# Substitutions in a nanobody designed against cytochrome c oxidase subunit 12

The target is mitochondrial cytochrome c oxidase subunit 12 from Neurospora crassa.

Target sequence: MSDDERVTKPFKFVTGVDARFPNVNQTKHCWQNYVDYHKCILAKGEDFAPCRQFWLAYRSLCPSGWYQRWDEQREAGNFPVKLE

Starting nanobody, numbered sequentially rather than by an antibody scheme: EVQLVESGGGLVQPGGSLRLSCAASGFYFDESYFSWVRQAPGKGLEWIGRIYSDGRTKYNPSLKSLVTISRDNSKNTLYLQMNSLRAEDTATYYCAKTSLTYLVIRNPLDGLAYWGQGTTVTVSS

Here is the predicted structure of the unmutated complex.
């Protein structure tokens, strides 16, 4: 019975908006998906289809200026999180 | 398998324009970064520019006024527009895909893991 683990959606609760922190949930998910995408392709290869869910998510959630800055940091070796 | 196929090369007169194409397959084009690179006869590789997945571009400063790189994600195709061509622009032109797992780029040619066969442009009267 324990072997049938469904891949859960990246976000378990569809309506996770918290009125006290209207932008915090979206910002956290943006960053998490950006980092998870790059960790995934480093671990599994850039052709590993399941990594694509993270790419689609961060492109949808993040302002372009944020991931463009993070792309520049990765290229320069200045990214603040270890991806390996 | 990753495939990149350049086309559009040929003979062009000085002062003319030419658009090269690079048809891509075997990977997620919309996630990918690409460069155009050229090699004149008897010379080394010269990086022309790069285009990112979101369409941002970076160019070799010496070529910036002469070239424009673009992409059409619906056609999985990369383009190089060249204007005001001169005899010294005679070269074989390559499109190349950056490995998405290459972390640090210190040289414009770093991380170019997959290359097309090239297309030859000759600028001559």
């Amino acid at each position: 019975m324990s072997d049938d683990e469904r891949v859960t959606k990246p976000f378990k609760f569809v309506t996770g908006v918290d009125a006290r922190f209207p932008n915090v949930n979206q910002t956290k998910h943006c960053w998490q998906n950006y980092v998870d995408y790059h960790k995934c392709i480093l671990a599994k290869g850039e052709d590993f289809a399941p990594c694509r869910q993270f790419w689609l998510a961060y492109r949808s959630l993040c302002p372009s200026g944020w991931y463009q800055r993070w792309d520049e940091q990765r290229e320069a070796g200045n990214f603040p999180v270890k991806l390996e | 398998e990753v495939q990149l196929v350049e086309s559009g090369g040929g003979l062009v007169q000085p002062g003319g324009s030419l658009r090269l194409s690079c048809a891509a397959s075997g990977f997620y084009f919309d996630e990918s970064y690409f460069s155009w690179v050229r090699q004149a006869p008897g010379k080394g590789l010269e990086w022309i520019g790069r285009i990112y997945s979101d369409g941002r571009t970076k160019y070799n400063p010496s070529l910036k006024s002469l070239v424009t790189i673009s992409r059409d994600n619906s056609k999985n195709t990369l383009y190089l527009q060249m204007n005001s061509l001169r005899a010294e622009d005679t070269a074989t032109y390559y499109c190349a895909k950056t490995s998405l797992t290459y972390l640090v780029i210190r040289n414009p040619l770093d991380g170019l893991a997959y290359w097309g066969q090239g297309t030859t442009v000759t600028v001559s009267s």

All structures and binding effects here are computed, not measured, and may be mistaken.

Round 1. Changing phenylalanine 27 to asparagine, in the nanobody's CDR1 loop, gives a poorer predicted binder. Phe27 only grazes the target's Asp47, and Asn27 makes no lasting contact with the target. Elsewhere, hydrogen bonds from the binder's Tyr33 to target Arg74 and from its Ser99 to target Glu46 disappear. The ring may matter more for shaping its own loop than for touching the target. The starting design remains the template, the best design so far and the base for the next substitution.

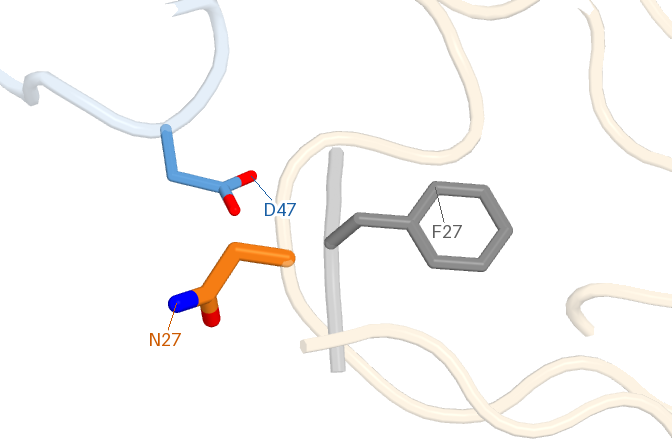
Phenylalanine 27 to asparagine beside target Asp47, with the old side chain in gray, the new one in orange and the target in blue. Each close-up shows one of several predicted models, with close polar atoms joined by dashes; only those that persist from model to model count as bonds in the text.

Round 2. Valine 104 to tyrosine, in CDR3, ranks worse. Val104 brushes the target from Arg74 to Gly77, while the larger ring settles against Glu75, Ala76 and Gly77 of that stretch. Closer contact brings no reward here, and the contacts do not explain why. The template keeps valine.

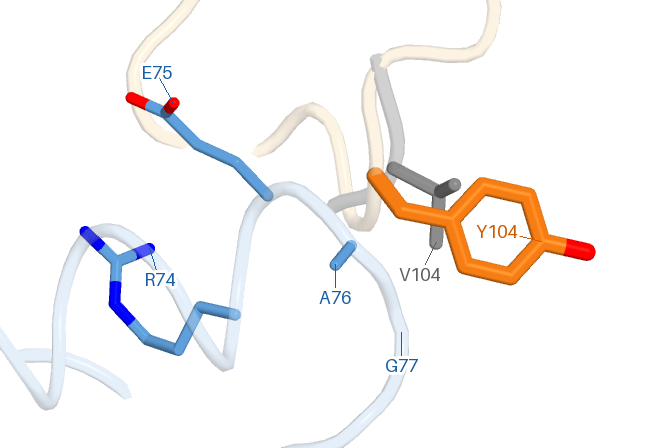
Valine 104 to tyrosine, with target Arg74, Glu75, Ala76 and Gly77.

Round 3. Tyrosine 28 to isoleucine and aspartate 30 to glutamine in CDR1 come with arginine 56 to glutamine in CDR2 and leucine 100 to tyrosine in CDR3. Predicted binding is far weaker. In the template, Tyr28 leans on target Arg52, Leu100 meets target Glu46, and Asp30 and Arg56 form salt bridges with target Arg52 and Asp71, respectively. The variant cannot be placed reliably on the target, so its contacts are unknown. Removing the paired charges is a plausible cause, but no substitution can be blamed alone, and none is kept.

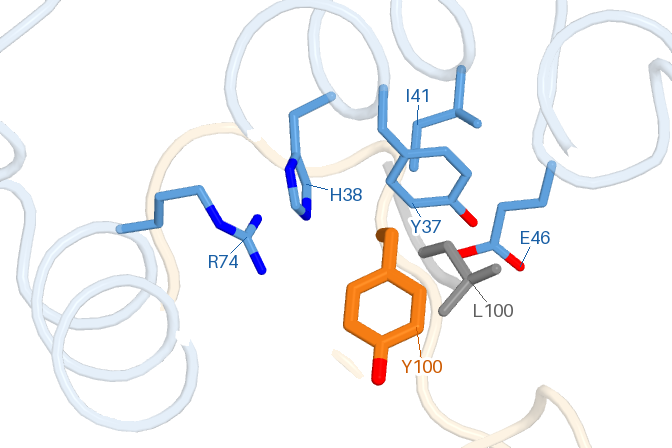
Leucine 100 to tyrosine, with target Tyr37, His38, Ile41, Glu46 and Arg74.

Round 4. Phenylalanine 27 to arginine is predicted to be deleterious. A positive side chain might seem suited to the target's nearby Asp47, but Arg27 only skims that residue and Ala49, forming no salt bridge. Asparagine and arginine both fall short, which fits a structural role for the hydrophobic ring. Phe27 stays.

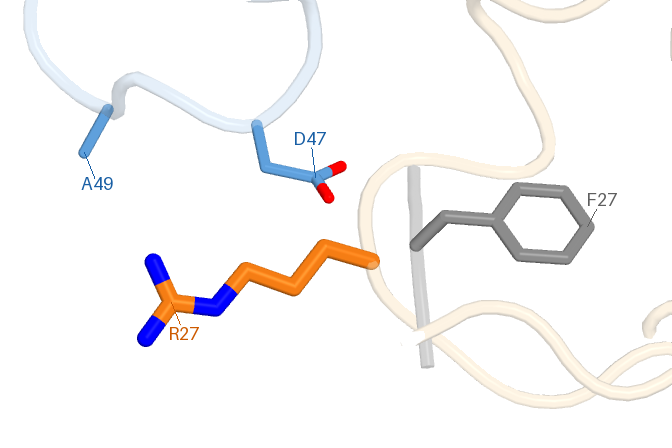
Phenylalanine 27 to arginine near target Asp47 and Ala49.

Round 5. Aspartate 30 to isoleucine, together with serine 99 to lysine and isoleucine 105 to histidine in CDR3, ranks far worse. Ile30 still rests on target Trp55 but cannot pair with target Arg52. Lys99 hardly engages target Glu46, to which serine made a hydrogen bond. His105 loses the backbone hydrogen bond and close fit that isoleucine had with target Glu75. Any of these losses could contribute, and the template is unchanged.

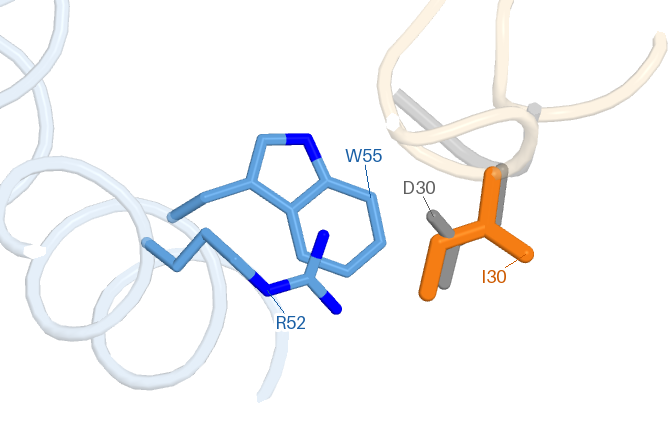
Aspartate 30 to isoleucine, with target Arg52 and Trp55.

Round 6. With aspartate 54 to leucine, in CDR2, predicted binding is weaker. Asp54 sits against the target's helical residues Tyr67 and Gln68 and hydrogen-bonds to the latter. Leucine also reaches target Arg59 and Ser64, but its side chain cannot make that bond. The salt bridges from binder Arg56 to target Asp71 and from binder Lys58 to target Glu75 vanish too. Broader packing seems a poor trade for this polar network, so Asp54 remains.

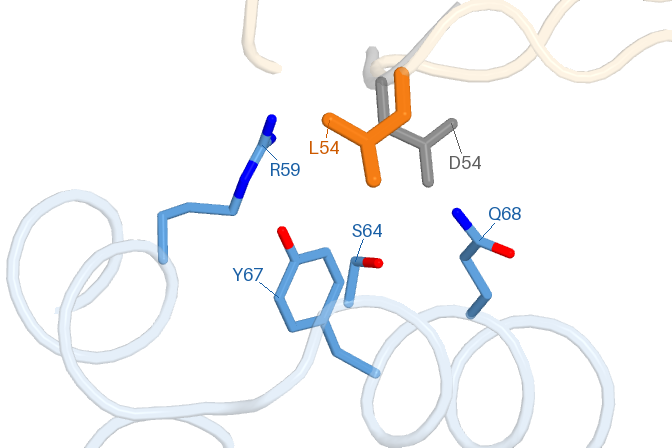
Aspartate 54 to leucine among target Arg59, Ser64, Tyr67 and Gln68.

Round 7. Aspartate 30 to valine, plus lysine 97 to arginine and leucine 103 to tryptophan in CDR3, makes a far poorer predicted binder. Val30 retains contact with target Trp55 but gives up the salt bridge to Arg52. Arg97 pairs with target Asp47, whereas lysine paired with Glu46. Trp103 leaves target Leu42 for Arg74, Phe79 and Leu83, adding a backbone hydrogen bond to Glu75. The set is dropped. As in rounds 3 and 5, a large decline accompanies the removal of Asp30, which suggests, without proving, that its charge matters.

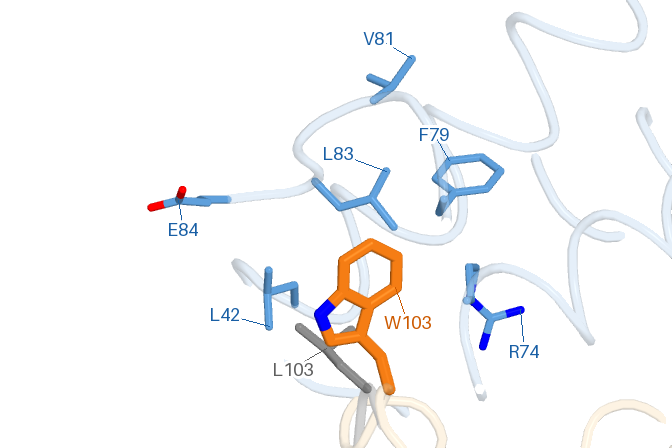
Leucine 103 to tryptophan, with target residues including Leu42, Arg74, Phe79 and Leu83.

Round 8. Alanine 113 to aspartate, in CDR3, is predicted to be neutral. Alanine has no persistent contact with the target, while aspartate brings a negative charge close to target Glu46. Like charges repel, but perhaps water screens this pair. With nothing gained, the template retains alanine.

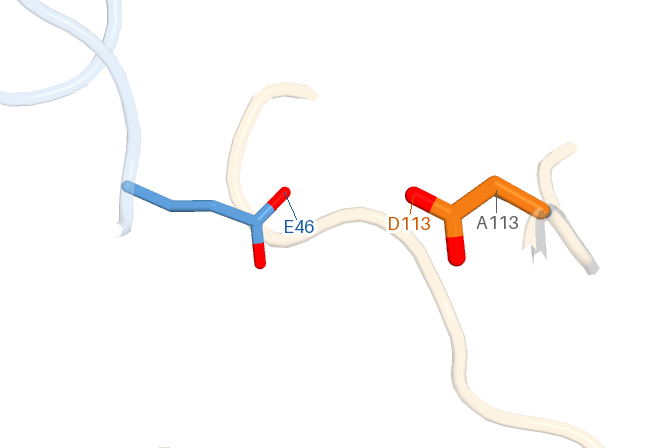
Alanine 113 to aspartate near target Glu46.

Round 9. Tyrosine 28 to glutamate and glutamate 31 to isoleucine in CDR1, with serine 53 to tyrosine in CDR2, yield a better predicted binder. Glu28 adds a salt bridge to target Arg52. Ile31 gives up glutamate's polar links to target Tyr37 and Arg52 but stays against Trp55, whose ring suits a nonpolar neighbor. Ser53 had a hydrogen bond to target Arg59, whereas Tyr53 nestles among the target's Trp55, Arg59, Tyr67 and Asp71 and hydrogen-bonds to its Tyr58 and Asp71. This round cannot apportion the credit, and all three substitutions enter the template.

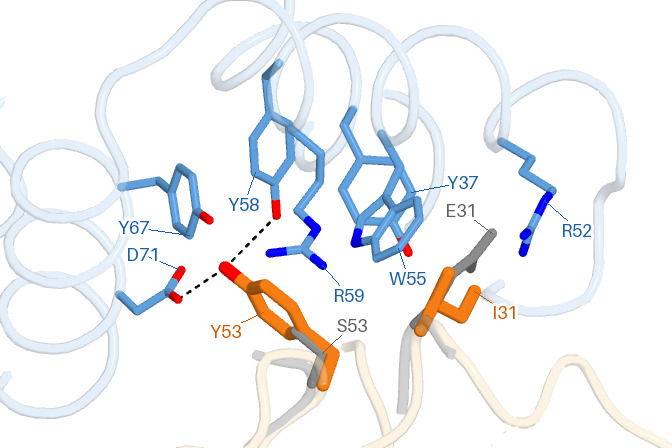
Serine 53 to tyrosine and glutamate 31 to isoleucine, with target residues including Arg52, Trp55, Arg59 and Asp71.

Round 10. Tyrosine 53 to aspartate ranks about the same. The ring's broad contact gives way to a hydrogen bond with target Trp55 and a salt bridge with target Arg59, though the new charge lies near target Asp71. These effects may balance, and an aromatic ring appears dispensable here. The template keeps Tyr53.

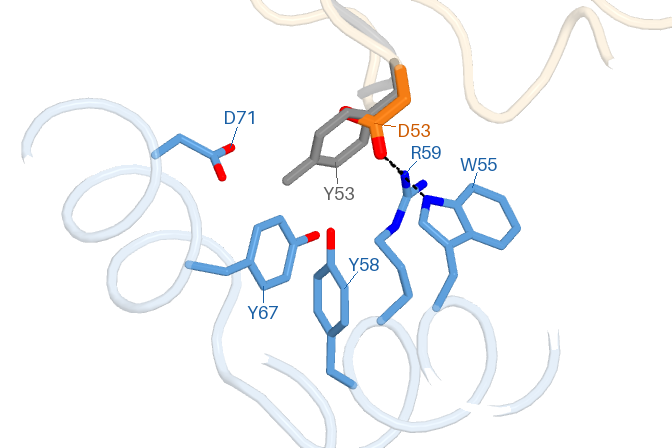
Tyrosine 53 to aspartate, with target Trp55, Tyr58, Arg59, Tyr67 and Asp71.

Round 11. Glutamate 28 to tyrosine, a return to the starting residue, is predicted to be beneficial. The salt bridge from this position to target Arg52 goes, but the ring lies against both Arg52 and Asp47, and binder Asp30 regains contact with target Trp55. With Asp30 already supplying a negative charge, a broad ring may be worth more than another acid. The gain in round 9 therefore probably comes from position 31, position 53 or both. Tyr28 is carried forward.

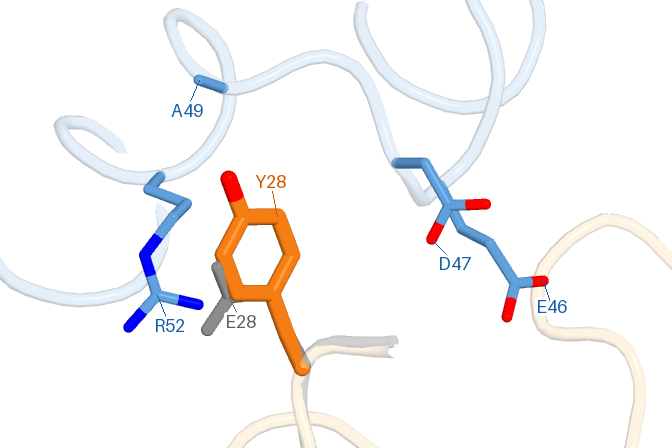
Glutamate 28 to tyrosine, with target Glu46, Asp47, Ala49 and Arg52.

Round 12. Tyrosine 53 to serine comes with three CDR3 substitutions: threonine 98 to glutamine, serine 99 to aspartate and leucine 103 to glutamine. Predicted binding is slightly stronger. Ser53 trades the ring's contacts for its original hydrogen bond to target Arg59. Gln103 stays against target Leu42, loses touch with Glu84 and forms a hydrogen bond to Arg74, something leucine's side chain cannot do. Gln98, like threonine, only grazes target Glu46, while Asp99 puts a like charge near it. Binder Ile31 now reaches that glutamate too. The small gain cannot be assigned to one substitution, and all four join the template.

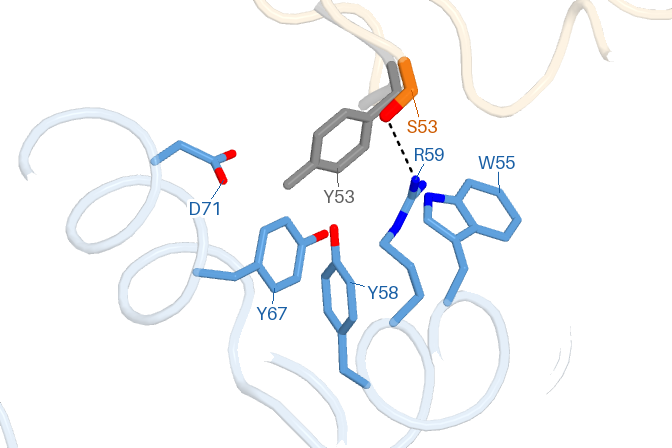
Tyrosine 53 to serine, with target Trp55, Tyr58, Arg59, Tyr67 and Asp71.

Round 13. Combining tyrosine 52 to glutamate, aspartate 54 to valine and arginine 56 to threonine in CDR2 with glutamine 98 to tyrosine in CDR3 ranks far worse. Glu52 loses tyrosine's hold on target Glu75, which may repel it. Val54 touches target Arg59 and Tyr67 but lacks the hydrogen bond to Gln68. Thr56 bonds to that glutamine instead, while arginine's salt bridge to target Asp71 is gone. Tyr98 stays at the fringe of target Glu46. Disruption of the polar CDR2 contacts is the likeliest explanation, and the template stands.

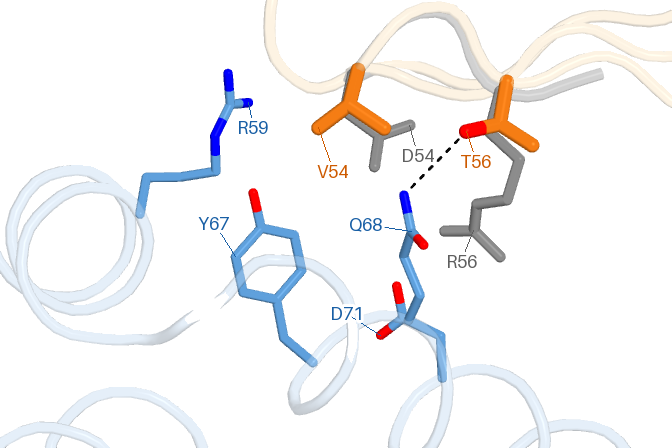
Aspartate 54 to valine and arginine 56 to threonine, with target Arg59, Tyr67, Gln68 and Asp71.

Round 14. Tyrosine 52 to asparagine leaves predicted binding about unchanged. Tyr52 lies against target Glu75 and hydrogen-bonds to it, whereas the shorter Asn52 makes no lasting contact. Binder Lys58 also loses its salt bridge there. New hydrogen bonds from binder Tyr33 to target Asp71 and from binder Arg56 to target Gln68 may compensate. Losing this ring is thus unlikely to explain round 13 by itself. The substitution is not kept.

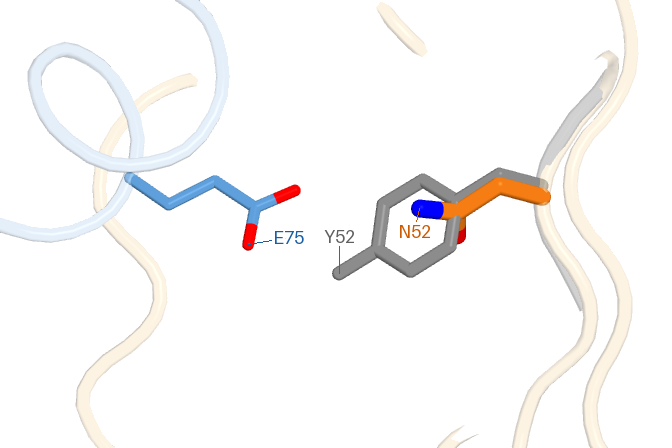
Tyrosine 52 to asparagine beside target Glu75.

The best design overall is the template from round 12, a far better predicted binder than the start, with a confidently modelled interface. Its net substitutions are glutamate 31 to isoleucine, threonine 98 to glutamine, serine 99 to aspartate and leucine 103 to glutamine.

Final sequence: EVQLVESGGGLVQPGGSLRLSCAASGFYFDISYFSWVRQAPGKGLEWIGRIYSDGRTKYNPSLKSLVTISRDNSKNTLYLQMNSLRAEDTATYYCAKQDLTYQVIRNPLDGLAYWGQGTTVTVSS

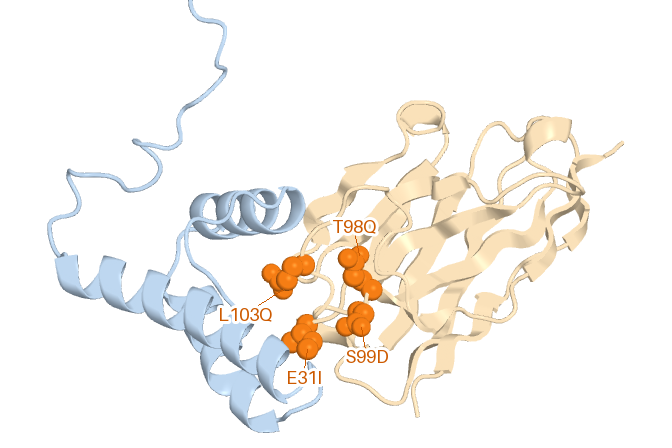
The whole final complex, with the target in pale blue, the binder in pale orange and side chains that differ from the start as orange spheres.

What does this target want from a binder? In CDR1, the predictions favor phenylalanine at 27, tyrosine at 28 against target Asp47 and Arg52, an acid at 30 to pair with that arginine, and a nonpolar residue at 31 against target Trp55. In CDR2, they favor aspartate at 54 for target Gln68 and arginine at 56 for target Asp71. Position 52 tolerates asparagine, and position 53 accommodates serine, tyrosine or aspartate.

In CDR3, the best model holds target Glu46 through Lys97 and the backbone of Leu100, target Leu42 and Arg74 through Gln103, and target Glu75 through Ile105. The evidence for these positions, and for 30, 31 and 56, comes only from contacts and combined substitutions, so it is less certain.

The predictions argue against polar replacements at 27, a bulky ring at 104, and exchanging the charges at 30, 54 and 56 for neutral side chains. On this target, touching more surface does not by itself make a better predicted binder.